Binding a NERD domain-containing protein with a minibinder

The binder covers a patch on a bacterial NERD domain-containing protein where two helices present alanine, valine and leucine side chains, bordered by loops and charged residues, many of them acidic. All structures here come from computation, and every verdict on binding is a prediction from a modeled interface, not a measurement.

Target sequence: MDDAARQSTQAWSAGAVGETVVGAQLDGLADLGVIALHDRRIPGSRANIDHLAVTTAGVWVIDAKRYRGKRPEAYTEGGFLGFGGTTRLKVGGRKKDALIDGVARQVDVVQEAVGEAVPVRGVLCFVEGDWPLIAGDLTIRGIRVVWPKRLRKEFVTAGDGSLDPEDLARALAVAFPPA

Starting binder, 94 residues: MKRKLIFETVIKFLPKKFNAVYMLAGKAEVDGKKKDAAKLVRFTKSPKEPSADGAKVFIAGSDKKLSVKEIKFLEKTKDKDGYPVYTYELEVEE

Backbone model:
Amino acid sequence: MDDAARQSTQAWSAGAVGETVVGAQLDGLADLGVIALHDRRIPGSRANIDHLAVTTAGVWVIDAKRYRGKRPEAYTEGGFLGFGGTTRLKVGGRKKDALIDGVARQVDVVQEAVGEAVPVRGVLCFVEGDWPLIAGDLTIRGIRVVWPKRLRKEFVTAGDGSLDPEDLARALAVAFPPA
Amino acid sequence: MKRKLIFETVIKFLPKKFNAVYMLAGKAEVDGKKKDAAKLVRFTKSPKEPSADGAKVFIAGSDKKLSVKEIKFLEKTKDKDGYPVYTYELEVEE
């Protein structure tokens, strides 16, 4: 028996816990007109997209991360006197702006696929994180940083658009097949 | 390498704006078999007047990126439920 293969399987299972929590939350948003696609492959890449949420108002790219007990926080790098700086992400005090870069790349891939007329938004969702009681959500370079229960509030305008989410979801399922 | 594909799609709602880019789900015929497909296409005045400008096609089971060089509207028919079916011929290049 290969112990390395068993350990790799367990690592994938631990990552799947975060995706399962976020996926269940998104499935519960069907009353808001949200159609969720889970665990999508990016053709020509080894990278996956954890979740796509499709609505009349556009497409959300949602990446689930599990940093148990760690606090996501924004910080400013560079700039003078509060101007010109770049907002970046720390998680548990460690610089993690690469997580924002990852979601931003996925947004770009999806935007290219759906064309210019479809708004595409990015969300980084931390499962089991440490959040302040009030106003802990963040926006970093246009990417929302939230927790699973906050997701409903991100979709309050999901019914306000003119897109056909069922047709768009079917097209996206072809462009980004199951992983 | 150039090849021609037949793409069929049901458009239940007419576009409210034309000369805009739309992503459509449909079927493409490959090697005598219909496969799920998606097409990014610009309509200039109607779904009968597609443009290849910015057009792409995605075919289920293929990771190949296909450039759409030409699009020709072939016919508008109806499916068994009465919904309009638009059929196009695509010239693609791998």

Each candidate makes replacements in the working design, the best binder so far. Residues belong to the binder unless marked as the target's.

1. What does R42K do to predicted affinity? It reduces it. R42, in a loop, forms a salt bridge with target E116, and with lysine the binder has no reliable placement. Both residues are positive, so arginine's longer reach and broader hydrogen-bonding group may matter. R42 stays.

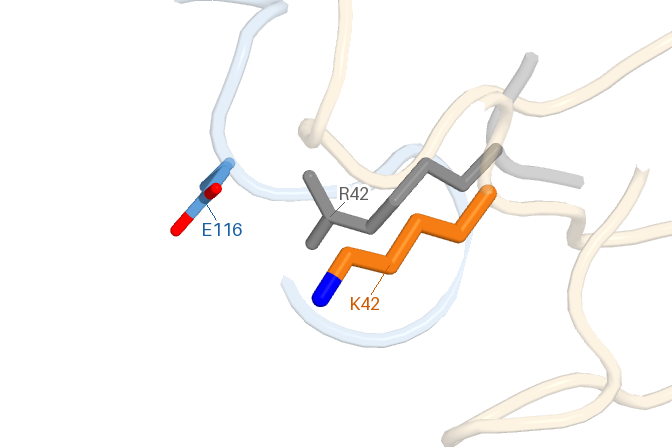
R42K beside target E116, with the old side chain gray, the new one orange and target residues blue. Dashes in these pictures mark polar contacts in a single prediction; only those that persist from model to model count as bonds in the text.

2. Consider M23L, A37P and F58Y. Do they raise, lower or preserve predicted binding? They lower it sharply. M23 on strand 2 rests against target A113, V114, L168 and A171, F58 on strand 4 covers target A113 and A175, and A37 on strand 3 grazes target V174. The candidate's position is uncertain, and it is dropped. Proline may disrupt the strand, but no replacement is tested alone.

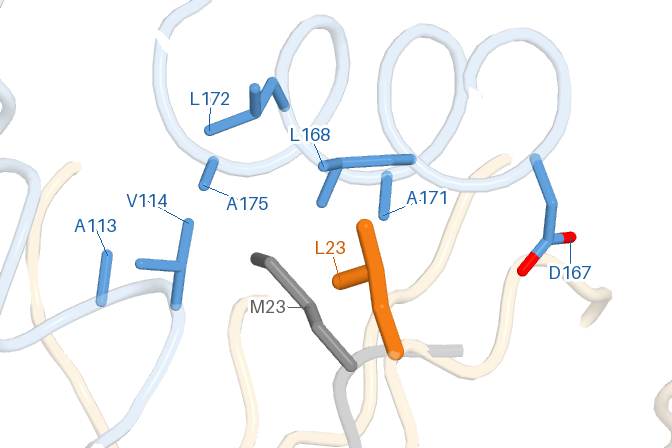
M23L overlaid on the earlier pose, among target residues including A113, V114, L168 and A171.

3. Is predicted binding impaired by L24I, D36A and A37Q? Yes, severely. L24 on strand 2 only brushes target D167 and A171, as D36 and A37 on strand 3 do target V174. No dependable complex emerges, and such light contacts do not explain the loss. The starting binder remains the working design.

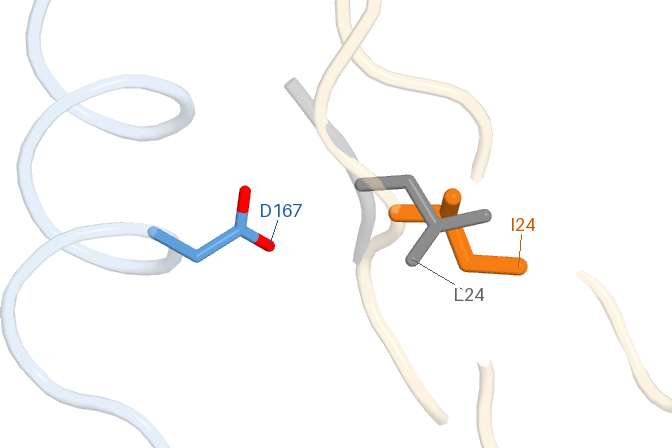
L24I overlaid on the earlier pose, near target D167.

4. How do A25I and L40R affect expected affinity? They reduce it. A25 on strand 2 fits against target R170 and A171, and L40 on strand 3 against target V114. The candidate cannot be placed with confidence and is set aside. Crowding at 25 or a charge against a nonpolar surface at 40 could be responsible.

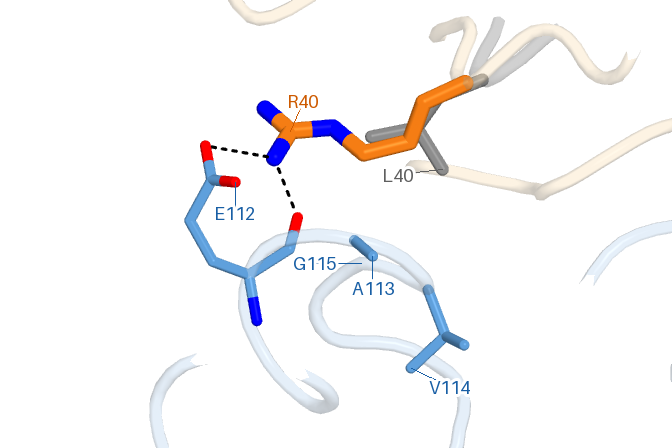
L40R beside target E112, A113, V114 and G115.

5. Take F13K. Does predicted binding rise, fall or hold? It rises. The loop residue F13 lies against target D164, whereas K13 just reaches target S162. A flexible, positive side chain plausibly suits this acidic rim better than an aromatic ring, although no salt bridge appears. K13 enters the working design.

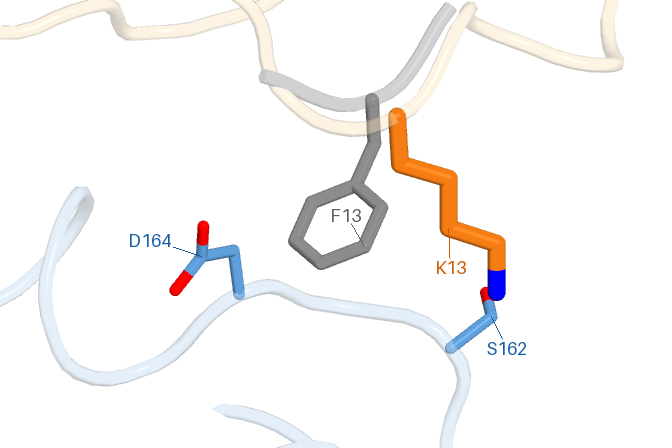
F13K near target S162 and D164.

6. Does modeled binding suffer with A25L, A37M and F58Y? Yes, badly. In the working design, A25 meets target R170 and A171, A37 skims target V174, and F58 covers target A113 and A175. All three side chains grow, and no trustworthy placement results. Crowding is possible, but the culprit is unresolved, and none is kept.

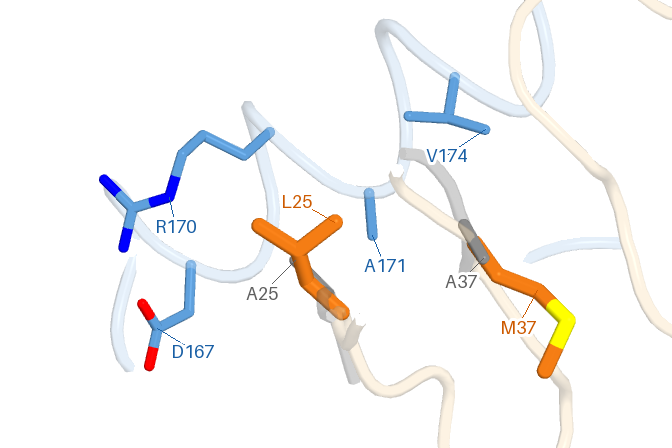
A25L and A37M with target D167, R170, A171 and V174.

7. What do T9S, V21I and E94D do to predicted affinity? They raise it. Positions 9, on strand 1, and 94, at the chain's end, make no lasting target contact before or after. On strand 2, V21 presses on target G115 and E116, while I21 touches a longer stretch lightly, from target V114 to A117. The A25 backbone gains a hydrogen bond to target D167, and K56 loses its salt bridge with target E112. Location makes V21I the likeliest contributor, though it is not isolated. All three carry forward.

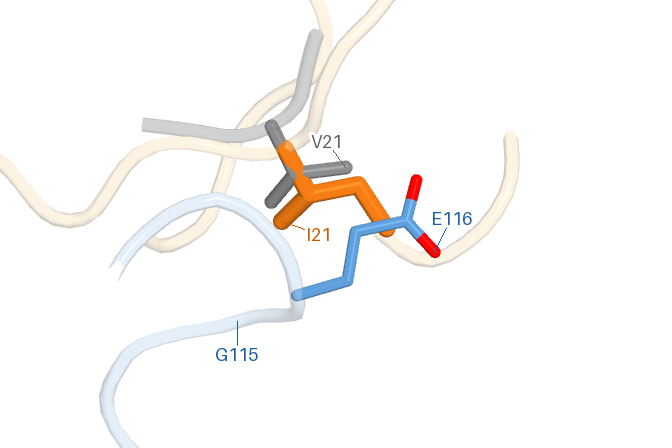
V21I beside target G115 and E116.

8. Consider L40A with K56H. Is computed binding raised, lowered or preserved? It is raised greatly. L40 lies against target A113 and V114, while the smaller A40 only grazes target A113. On strand 4, K56 has no steady partner, but H56 rests on target A113 and hydrogen-bonds to the backbone of target E112 and A113. Nearby, the I21 backbone gains hydrogen bonds with target E116, and A20 meets target A117, although M23 loses target L168 and L172, and A38 loses target V174. Together, the shorter side chains may let strand 2 settle against the target loop. Both join the working design.

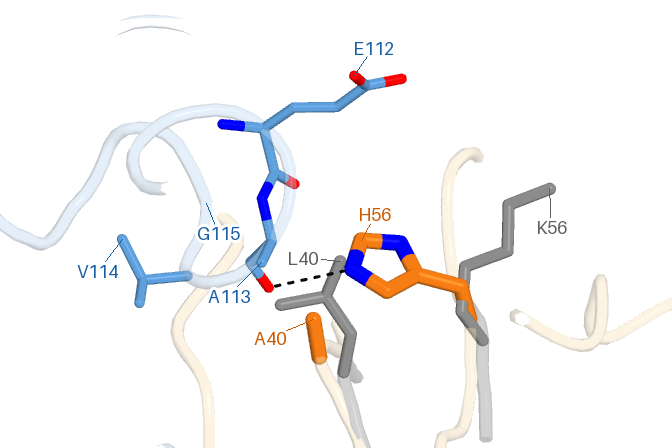
L40A and K56H with target E112, A113, V114 and G115.

9. Is predicted binding impaired by I21N? Yes, heavily. I21 lies along target G115 and E116, with backbone-to-backbone hydrogen bonds to target E116 and A117. Asparagine adds a side-chain hydrogen bond to target E116 but gives up both packing and backbone pairing with that residue. A branched, nonpolar side chain probably supports this strand better, and I21 stays.

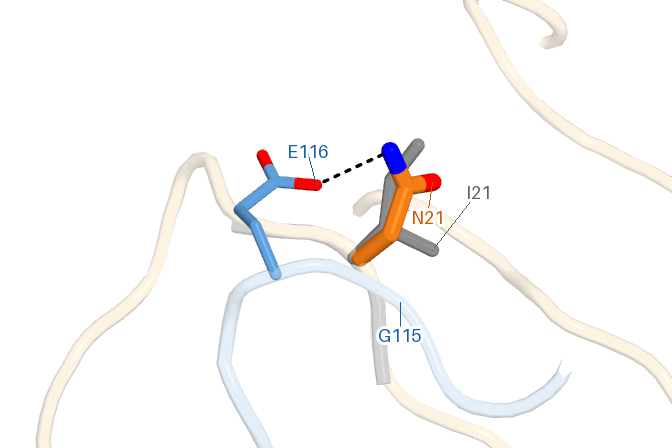
I21N beside target G115 and E116.

10. What happens to expected affinity with K12I? It drops steeply. Either side chain at this loop position makes only glancing contact with target D164, so the contacts offer little explanation. Losing a positive charge near an acidic surface is one possibility. K12 is retained.

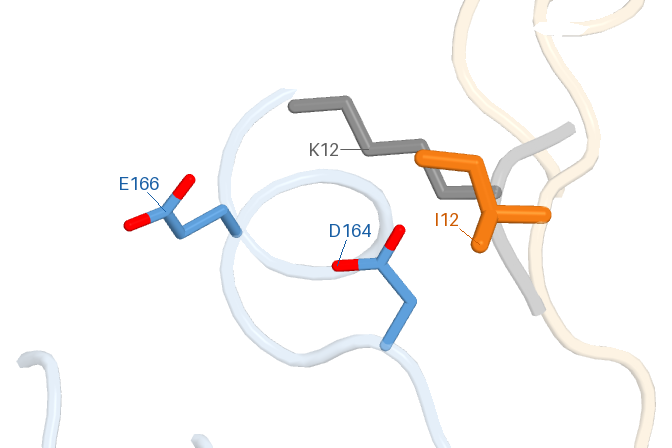
K12I near target D164 and E166.

11. Take K12Y with I21N. Does modeled binding strengthen, weaken or hold? It weakens greatly. K12 skims target D164, and I21 engages target G115 through A117, but the candidate has no reliable bound arrangement. I21N is already very costly alone, so tyrosine's effect cannot be read. Neither is adopted.

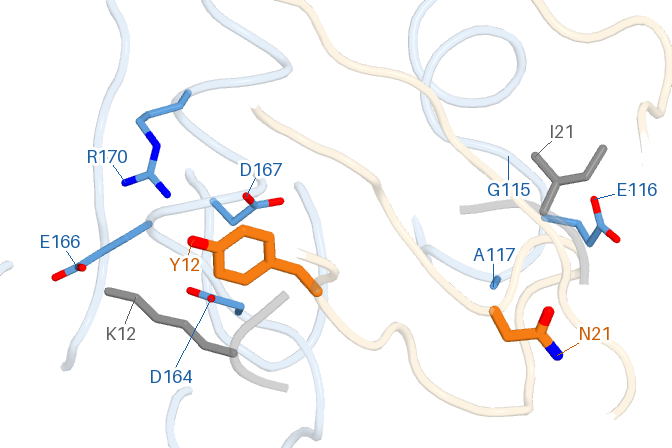
I21N and K12Y overlaid on the earlier pose, with target residues including G115, E116, A117 and D164.

12. Do I21G and A37S impair predicted binding? Yes, by a wide margin. G21 retains backbone hydrogen bonds to target E116 and A117 but loses isoleucine's packing, while S37 brushes target V174 just as alanine does. H56 also loses its hold on target A113. The missing side chain at 21 is the likelier cause, though serine may contribute. The working design stands.

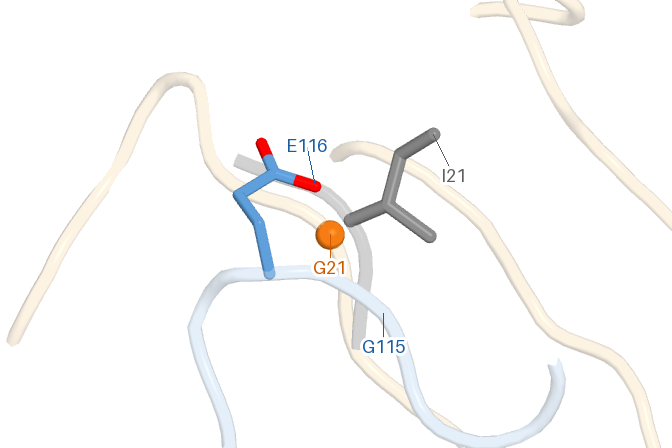
I21G beside target G115 and E116.

13. What does A25N do to computed affinity? It reduces it sharply. A25 fits against target D167, R170 and A171, and its backbone hydrogen-bonds to that aspartate. N25 keeps only target R170 and A171. Elsewhere, K13 loses its packing with target D164, and Y22 with target A117. The larger, polar residue seems to disturb a close fit, and A25 stays.

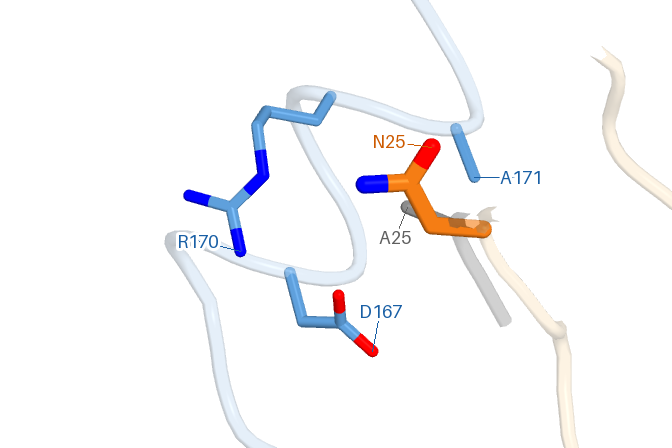
A25N with target D167, R170 and A171.

14. Consider L14P, L24I and A25N. Do they raise, lower or preserve predicted binding? They lower it. P14 loses a faint loop contact with target S162, and I24 grazes target D167 and A171 as leucine does. Here N25 keeps alanine's contacts, including the hydrogen bond, while A20 parts from target A117. The retained bond may explain why the loss is milder than with A25N alone, but the cause of the loss is unclear. None carries forward.

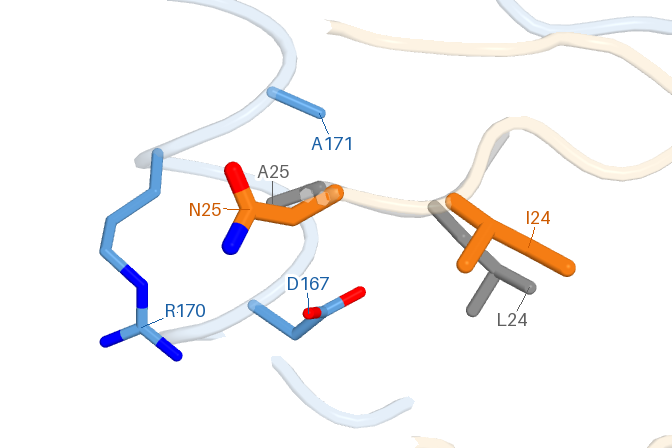
A25N and L24I with target D167, R170 and A171.

15. Is expected binding harmed by A20G and A25L? Yes, greatly. A20 on strand 2 rests against target E116 and A117, whereas G20 scarcely reaches target E116. L25 loses both the packing and the hydrogen bond with target D167. A38 and F58 pick up target V174, but K13 loses target L163 and D164, and D63 loses target P43. A looser strand, extra bulk or both may shift the binder. Both alanines stay.

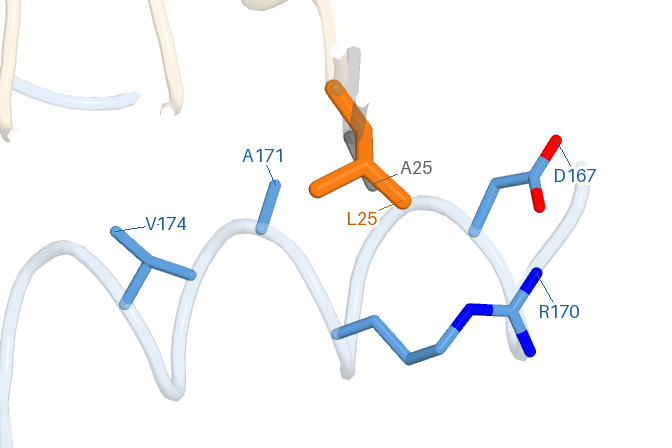
A25L with target D167, R170, A171 and V174.

16. How do M23L, L24I and D63K change predicted affinity? They cut it severely. L23 adds target L168 and L172 to methionine's packing partners but loses a backbone hydrogen bond with target V114, and the I21 backbone loses its bonds to target E116. Position 24 keeps its light contacts. In a loop, D63 forms a salt bridge with target R41 and rests on target P43, whereas K63 holds only a backbone bond with target G44. Charge repulsion and weakened backbone pairing are both plausible causes, and the candidate is dropped.

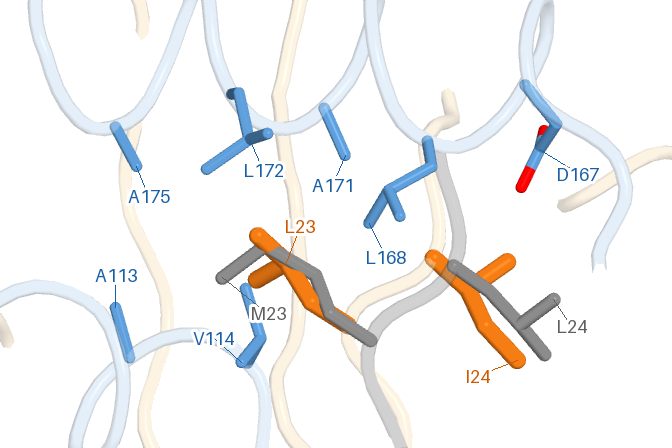
M23L and L24I among target residues including A113, V114, L168, A171 and L172.

Candidate 8 is the best overall, with predicted binding far better than the start and a confidently modeled interface. It carries T9S, F13K, V21I, L40A, K56H and E94D.

Final binder: MKRKLIFESVIKKLPKKFNAIYMLAGKAEVDGKKKDAAKAVRFTKSPKEPSADGAHVFIAGSDKKLSVKEIKFLEKTKDKDGYPVYTYELEVED

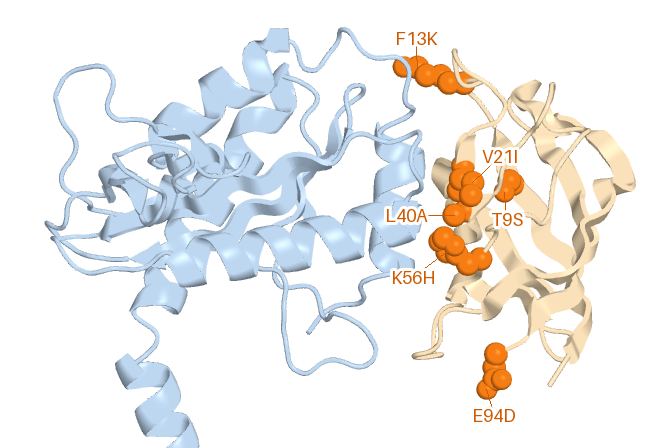
The final complex, with the target pale blue, the binder pale orange and side chains that differ from the start as orange spheres.

The predictions favor a binder whose strand 2 lies close enough to hydrogen-bond through its backbone to target V114, E116, A117 and D167. They prefer isoleucine at 21, methionine at 23 over the nonpolar patch, and alanine at 20 and 25. Alongside, they favor a small A40 together with H56, which bonds to the target backbone, while A38 and F58 cover target alanines. Support for several of these choices comes only from combined replacements.

At the rim, the predictions favor R42 opposite target E116, D63 opposite target R41, and lysines at 12 and 13 near target D164. They disfavor asparagine or glycine at 21, larger residues at 25, isoleucine at 12 and lysine at 42. Extra nonpolar contact is not enough by itself: several candidates gain it at target L168, L172 or V174 and are still predicted to bind far more weakly.